# Substitutions in a minibinder against an Odoribacteraceae sigma-70 factor

Target, an RNA polymerase sigma-70 factor from Odoribacteraceae (possibly a single domain): MERLNAKDKQAFEYVFIQFYNSLCYFADKYVCDKEAAQDIVQEVFTWFYEKRNSFDSLLAVKSYLYGSVYNKAINFLKTNRNQAAIREKMKNFLSEEDNSYEEFQIETEVFEEIFQAIEELPTECKRIFKMSYIEGKSTKSIMETLEIAESTIKTQRQRAKKILKDRLKHLYPLAVAIFSIN

Starting minibinder, 93 residues: SRELNRVRRQIYDAINSIVKSLEDEGIDDEELYMLSNEIIFLLITGKLNDPEKLSKKIDEAIEIKKKTKSPKVKAQIQELIDLQKKRLDLIRQ

In silico complex, binder last:
């Protein structure tokens, strides 16, 4: 499997070309604002380039980028004061079909279902799961941040995995591959 | 390669229909769930464009169809097989 280095100019350009439009489509589903979606995705790519990340596959890169965009889109919604206006724009946007992103619909739908299932997790196991497998934090880091015992983390990870396996069914092995769930 | 994208979407929709039918009929077909996951993996990673990987998944679907008892699910697996063969033909052009 070819390794990808974000600081490699050719690798970065390839990743940008491959994923920019799909990530914008994905972000726009949440924020319902094409300019905000583009800003979110551009910020994610700036961070991706600066962090000198190394990945084992394009799928690992894709999962990192989708997770980053998802987190920023959700934060945008939480901090936006005009939620009713955003909700109205969302209704109008969804009623107007736009097939310019047709080739990215499958990826978007798969990632949406996986992230929705993660958001449906009970609060405590959701936070521990996201820190473990989306943010990639060590068990020690989670213990220190949340001030909880290692046994609690293990129990909550197992709880989250059981819920996700039942909820995601045929998609669960894909989620395991995407987020390196162990 | 609008036709490739359309067939790609049809394959995804066919898989979702199969999974829904398994749930509706209460069928726990582990092999069919695993095949469904593997095809989606190949779809989102672009590896369903590899003729050898696609041909292998067609062969697996044929074998699972032989073991499938539900006439509705069996017909749905056949539709998936036909779509996969159509995609294989388009890739080889």
């Amino acid at each position: 499997m070819e390794r990808l280095n974000a600081k490699d100019k050719q690798a970065f350009e390839y990743v940008f070309i491959q994923f920019y439009n799909s990530l914008c489509y994905f972000a726009d589903k949440y924020v319902c604002d094409k300019e905000a979606a583009q800003d979110i995705v551009q910020e994610v790519f700036t961070w991706f380039y600066e962090k000198r990340n190394s990945f084992d596959s394009l799928l690992a890169v894709k999962s990192y980028l989708y997770g980053s965009v998802y987190n920023k889109a959700i934060n945008f919604l939480k901090t936006n004061r005009n939620q009713a206006a955003i909700r109205e724009k969302m209704k109008n946007f969804l009623s107007e079909e736009d097939n310019s992103y047709e080739e990215f619909q499958i990826e978007t739908e798969v990632f949406e279902e996986i992230f929705q299932a993660i958001e449906e997790l009970p609060t405590e196991c959701k936070r521990i799961f996201k820190m473990s497998y989306i943010e990639g934090k060590s068990t020690k880091s989670i213990m220190e941040t949340l001030e909880i015992a290692e046994s609690t983390i293990k129990t909550q990870r197992q709880r989250a995995k059981k819920i996700l396996k039942d909820r995601l069914k045929h998609l669960y092995p894909l989620a395991v591959a995407i987020f390196s769930i162990n | 390669s609008r036709e490739l994208n359309r067939v790609r979407r049809q394959i995804y929709d066919a898989i979702n229909s199969i999974v829904k039918s398994l749930e509706d009929e209460g069928i726990d077909d582990e092999e069919l769930y695993m095949l469904s996951n593997e095809i989606i993996f190949l779809l989102i990673t672009g590896k369903l464009n590899d003729p050898e990987k696609l041909s292998k998944k067609i062969d697996e679907a044929i074998e699972i169809k032989k073991k499938t008892k539900s006439p509705k699910v069996k017909a749905q697996i056949q539709e998936l097989i036909d779509l996969q063969k159509k995609r294989l033909d388009l890739i080889r052009q």

The target site was mostly helical. Binder helix 1 lay mainly against target E103, I106, E107, E109 and V110, a mix of acidic and nonpolar residues. Binder helix 2 met target L59, K62, H170, L171, P173 and L174. All structures and binding effects were computed, and none was tested experimentally. Each variant was compared with the baseline, the best design up to that point.

## 1. R8F and R9K

In binder helix 1, R8 formed a salt bridge with target E107, hydrogen-bonded to the E103 backbone and touched I106. Binder R9 paired with target E109. The variant looked like a far worse binder in the prediction, and no reliable pose emerged. Phenylalanine cannot replace arginine's polar interactions, a plausible cause, although the substitutions were not separated.

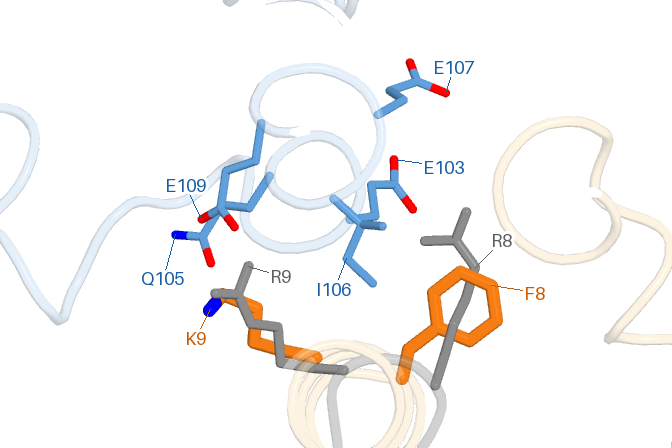
R8F and R9K with target E103, I106, E107 and E109, showing old side chains in gray, new ones in orange and target residues in blue. Here and below, any dashes link polar atoms that lie close in one sampled model; a bond that most other predictions lack is treated as absent in the text.

## 2. Y12D

Binder Y12, in helix 1, rested against target I106, E109 and V110. The predicted outcome of Y12D was a large loss of binding, with no dependable placement on the target. Aspartate probably left the nonpolar residues uncovered while bringing negative charge close to E109.

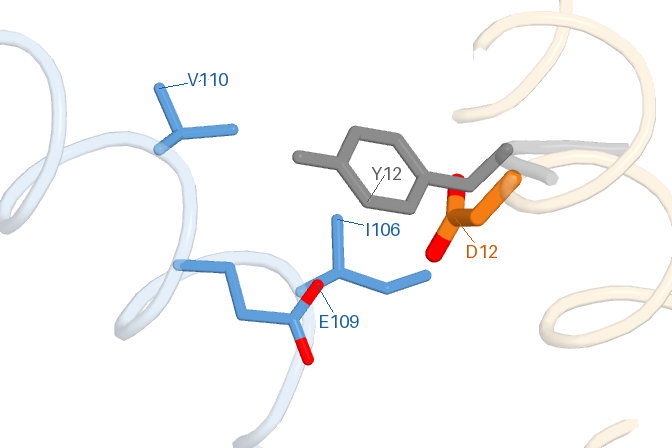
Y12D laid onto the baseline pose, with target I106, E109 and V110.

## 3. N16Q and L43I

Binder N16 in helix 1 grazed target H170, while binder L43 in helix 2 had no persistent target contact. The variant was predicted to be a better binder and became the baseline.

Q16 hydrogen-bonded to target H170 and I43 met target I106, although binder Y12 lost its packing against target E109. Glutamine's extra reach and isoleucine's different branching may each have helped.

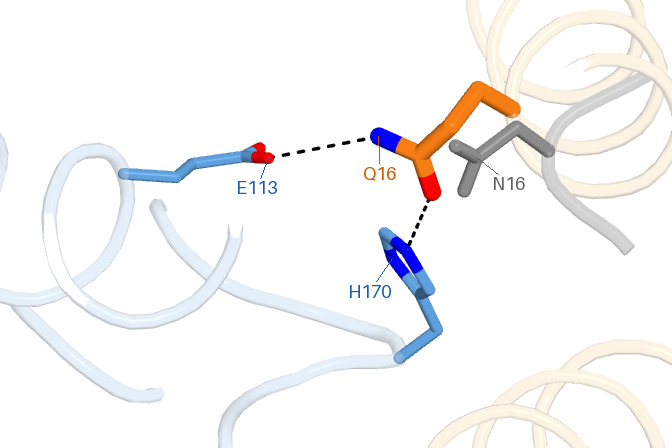
N16Q with target E113 and H170.

## 4. Y33S

Binder Y33, in helix 2, lay against target K169 and H170. Y33S amounted to a large downgrade in predicted binding, and the complex could not be modeled with confidence. Serine was probably too small to replace the ring's contact surface.

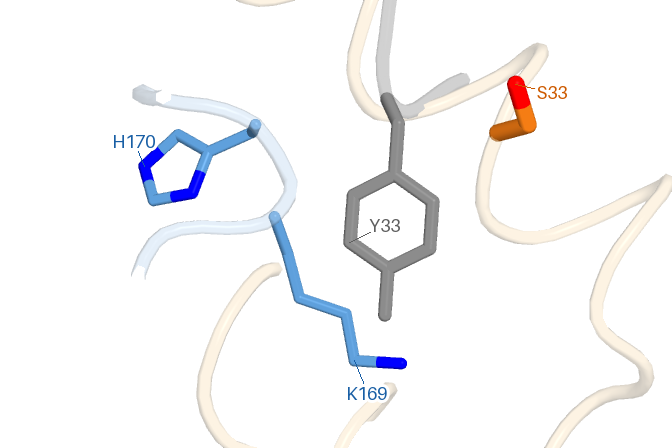
Y33S laid onto the baseline pose, with target K169 and H170.

## 5. N37Y

Binder N37, in helix 2, hydrogen-bonded to the backbone of target H170. Following N37Y, the design was expected to bind about as strongly as before, and the baseline was kept. Y37 contacted target P173 and L174, but binder F41 lost its contact with L174, so gains and losses may have canceled.

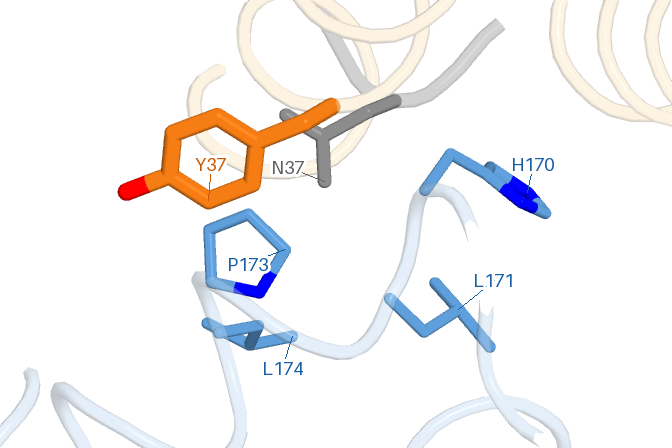
N37Y with target H170, L171, P173 and L174.

## 6. Y12Q

In the baseline, binder Y12 covered target I106 and V110. The Y12Q variant looked like a much poorer binder when modeled, and its pose was uncertain. Because glutamine is neutral, charge repulsion could not explain both this result and Y12D. Loss of the ring's packing was the likelier common cause.

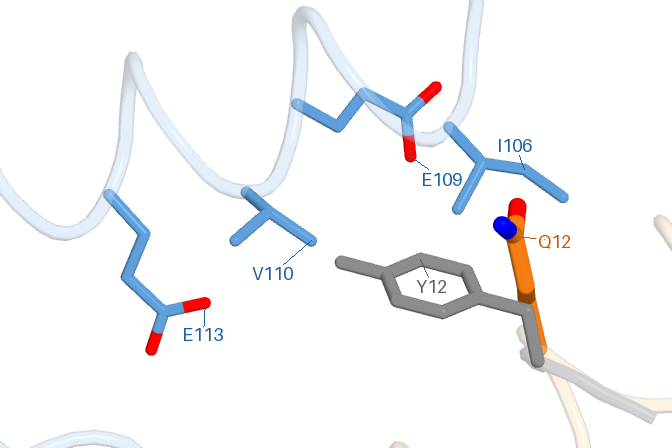
Y12Q laid onto the baseline pose, with target I106, E109, V110 and E113.

## 7. N5Q

Binder N5, early in helix 1, made no lasting target contact in the baseline. The computed outcome of N5Q was an improvement in binding, and it was carried forward with N16Q and L43I.

Q5 only brushed target E103, while binder I40 gained a contact with target V110. The longer side chain may have helped seat the binder, but these small changes did not clearly explain the gain.

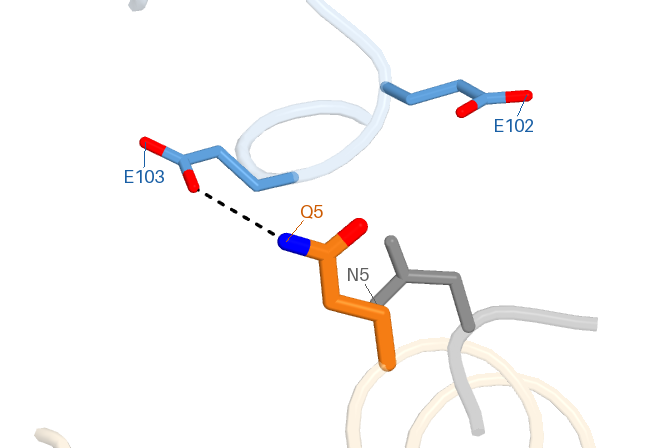
N5Q with target E102 and E103.

## 8. N37I

Binder N37 now touched target P173 and hydrogen-bonded to the L174 backbone. The N37I variant was predicted to be a worse binder than the baseline.

I37 contacted target H170, P173 and L174, but binder Y33 lost target K169, and binder I40 lost target V110 and L171. Tyrosine had given up a backbone hydrogen bond here without a net penalty, so disturbed neighboring contacts seemed the better explanation.

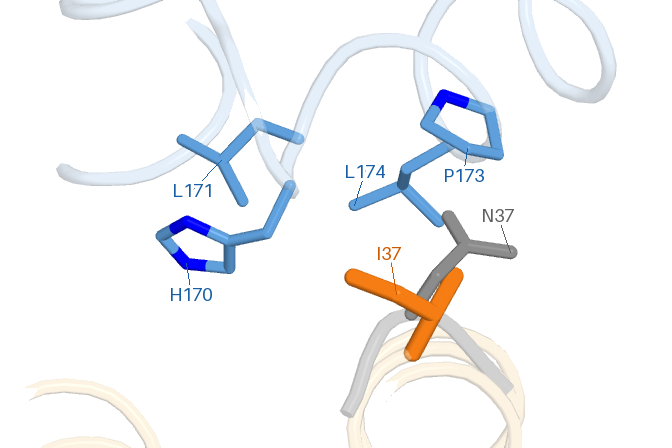
N37I with target H170, L171, P173 and L174.

## 9. I44V and K85I

Binder I44, in helix 2, touched target E107 and L174, and its backbone hydrogen-bonded to target K62. Binder K85, in helix 4, had no consistent target contact. The pair represented a severe downgrade in predicted binding and gave no trustworthy pose. The shorter valine may have left a gap, or K85I may have disturbed the binder's own fold.

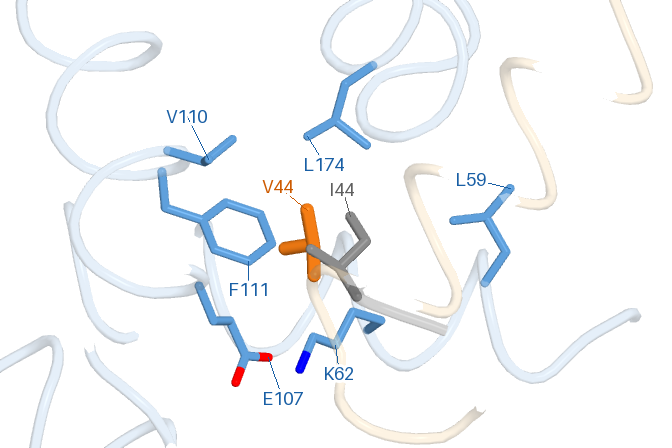
I44V with target L59, K62, E107, V110 and L174.

## 10. Y33M and S36T

In binder helix 2, Y33 contacted target K169 and H170, and binder S36 also touched H170. Following both substitutions, predicted binding was far weaker, with no well-defined complex. Flexible methionine may have been a poor replacement for a flat ring, although crowding by threonine's added methyl group was also possible.

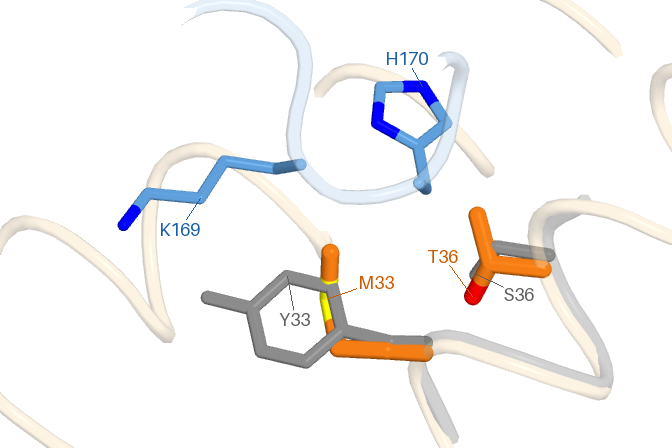
Y33M and S36T laid onto the baseline pose, with target K169 and H170.

## 11. Y12K and Y33H

Binder Y12 sat against target I106 and V110, and binder Y33 against target K169 and H170. The modeled variant looked like a far worse binder and could not be placed reliably. Lysine might have complemented nearby target glutamates, but it lacks a ring, and histidine is smaller than tyrosine. Packing could have suffered at either position.

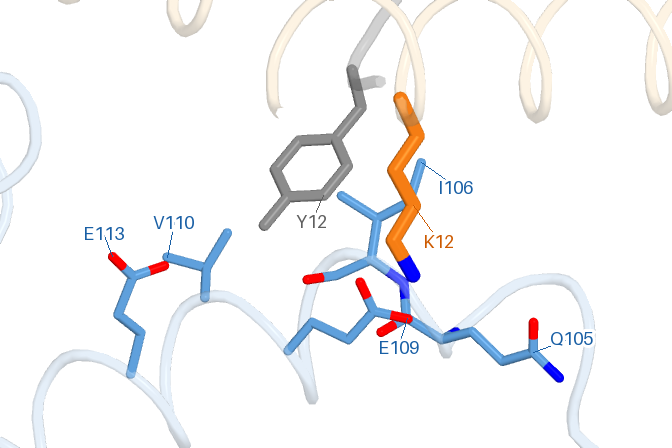
Y12K laid onto the baseline pose, with target I106, E109, V110 and E113.

## 12. I40W

Binder I40, in helix 2, nestled against target V110 and L171. The predicted outcome of I40W was a large loss of binding, and no convincing pose was found. Tryptophan was probably too bulky for a position where two target segments came together.

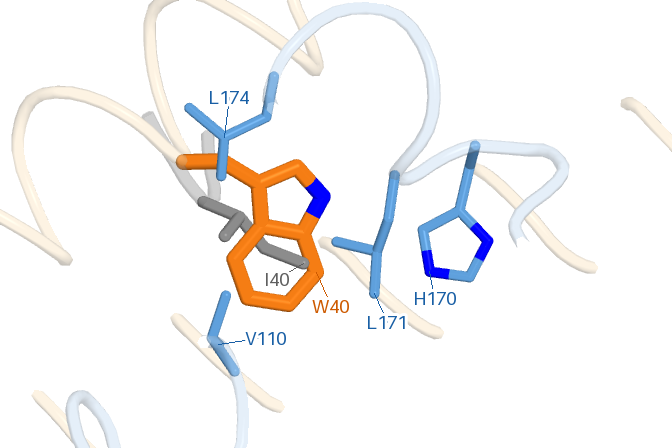
I40W with target V110, H170, L171 and L174.

## 13. Y33W and F41V

Binder Y33 touched target K169 and H170, while binder F41, farther along helix 2, covered target L59 and L174. The variant was computed to be a worse binder than the baseline.

W33 kept both contacts, whereas V41 scarcely reached target L174 and binder I40 lost target V110. This suggested reduced hydrophobic coverage at position 41, although a cost from tryptophan could not be excluded.

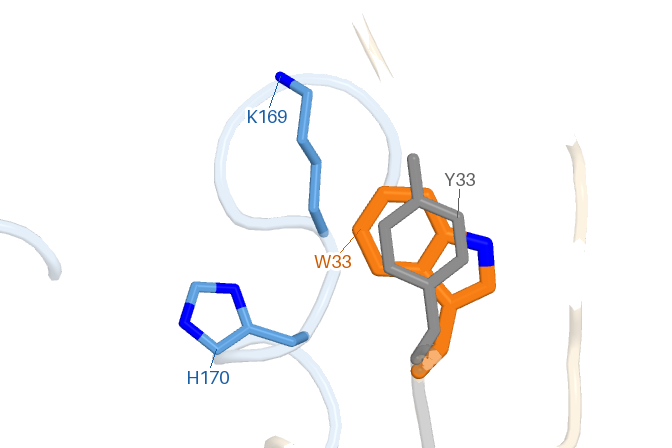
Y33W with target K169 and H170.

## 14. Y12E and F41V

Binder Y12 contacted target I106 and V110, and binder F41 contacted target L59 and L174. Together, the substitutions were a major downgrade in expected binding and left the pose unresolved. Both removed aromatic rings from nonpolar patches, and glutamate may also have repelled target E109.

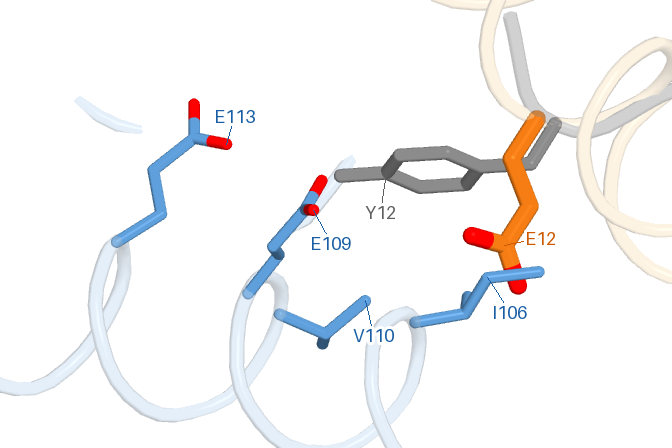
Y12E laid onto the baseline pose, with target I106, E109, V110 and E113.

## 15. R9Y and V19L

In helix 1, binder R9 touched target I106 and formed a salt bridge with E109, while binder V19 touched target H170. Following R9Y and V19L, the design was predicted to bind more strongly, and both were retained.

Y9 lay against target Q105 and I106, and L19 made no stable target contact. Binder Y12 gained a hydrogen bond to target E109, and binder N37 and I40 gained packing against target L174. Three other binder contacts disappeared: the Q16 hydrogen bond to target H170, Y33 with target K169, and N37 with target P173. The new interactions apparently outweighed these losses and that of the salt bridge, but neither substitution was tested alone.

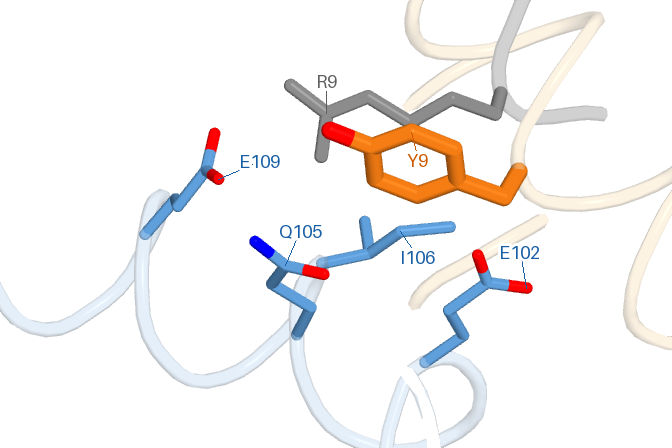
R9Y with target E102, Q105, I106 and E109.

## Final design and target preferences

The best design carried N5Q, R9Y, N16Q, V19L and L43I, and its predicted binding was far better than that of the starting design.

Final sequence: SRELQRVRYQIYDAIQSILKSLEDEGIDDEELYMLSNEIIFLIITGKLNDPEKLSKKIDEAIEIKKKTKSPKVKAQIQELIDLQKKRLDLIRQ

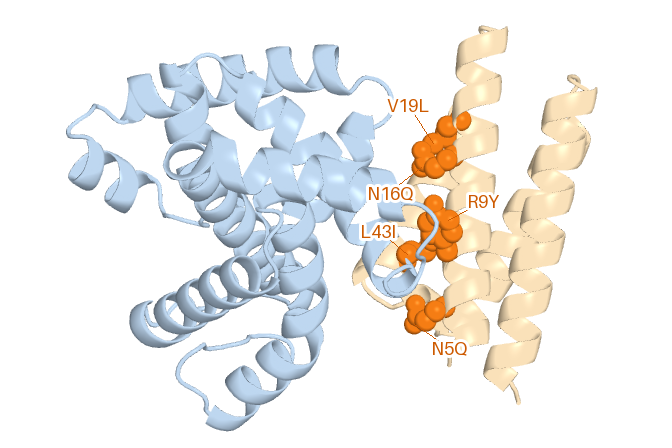
The final complex, with the target in pale blue, the binder in pale orange and side chains that differ from the start as orange spheres.

The predictions favored nonpolar packing from two binder helices, supported by polar contacts. On helix 1, Y12 covered target I106 and V110 and hydrogen-bonded to E109, while binder R8 paired with target E107. Glutamine at binder positions 5 and 16 and tyrosine at 9 appeared in improved variants, though only N5Q was isolated.

On helix 2, the models favored a large aromatic residue at 33 against target H170, asparagine at 37 near the target backbone, and phenylalanine at 41 over target L59, L174, A177 and I178. Binder isoleucines at 40, 43 and 44 met target L174, I106 and V110, respectively.

The predictions argued against charged or polar nonaromatic residues at binder position 12, serine at 33, isoleucine at 37 and tryptophan's bulk at 40. Replacing binder R8 or shrinking F41 or I44 also appeared unfavorable, although that evidence came only from paired substitutions.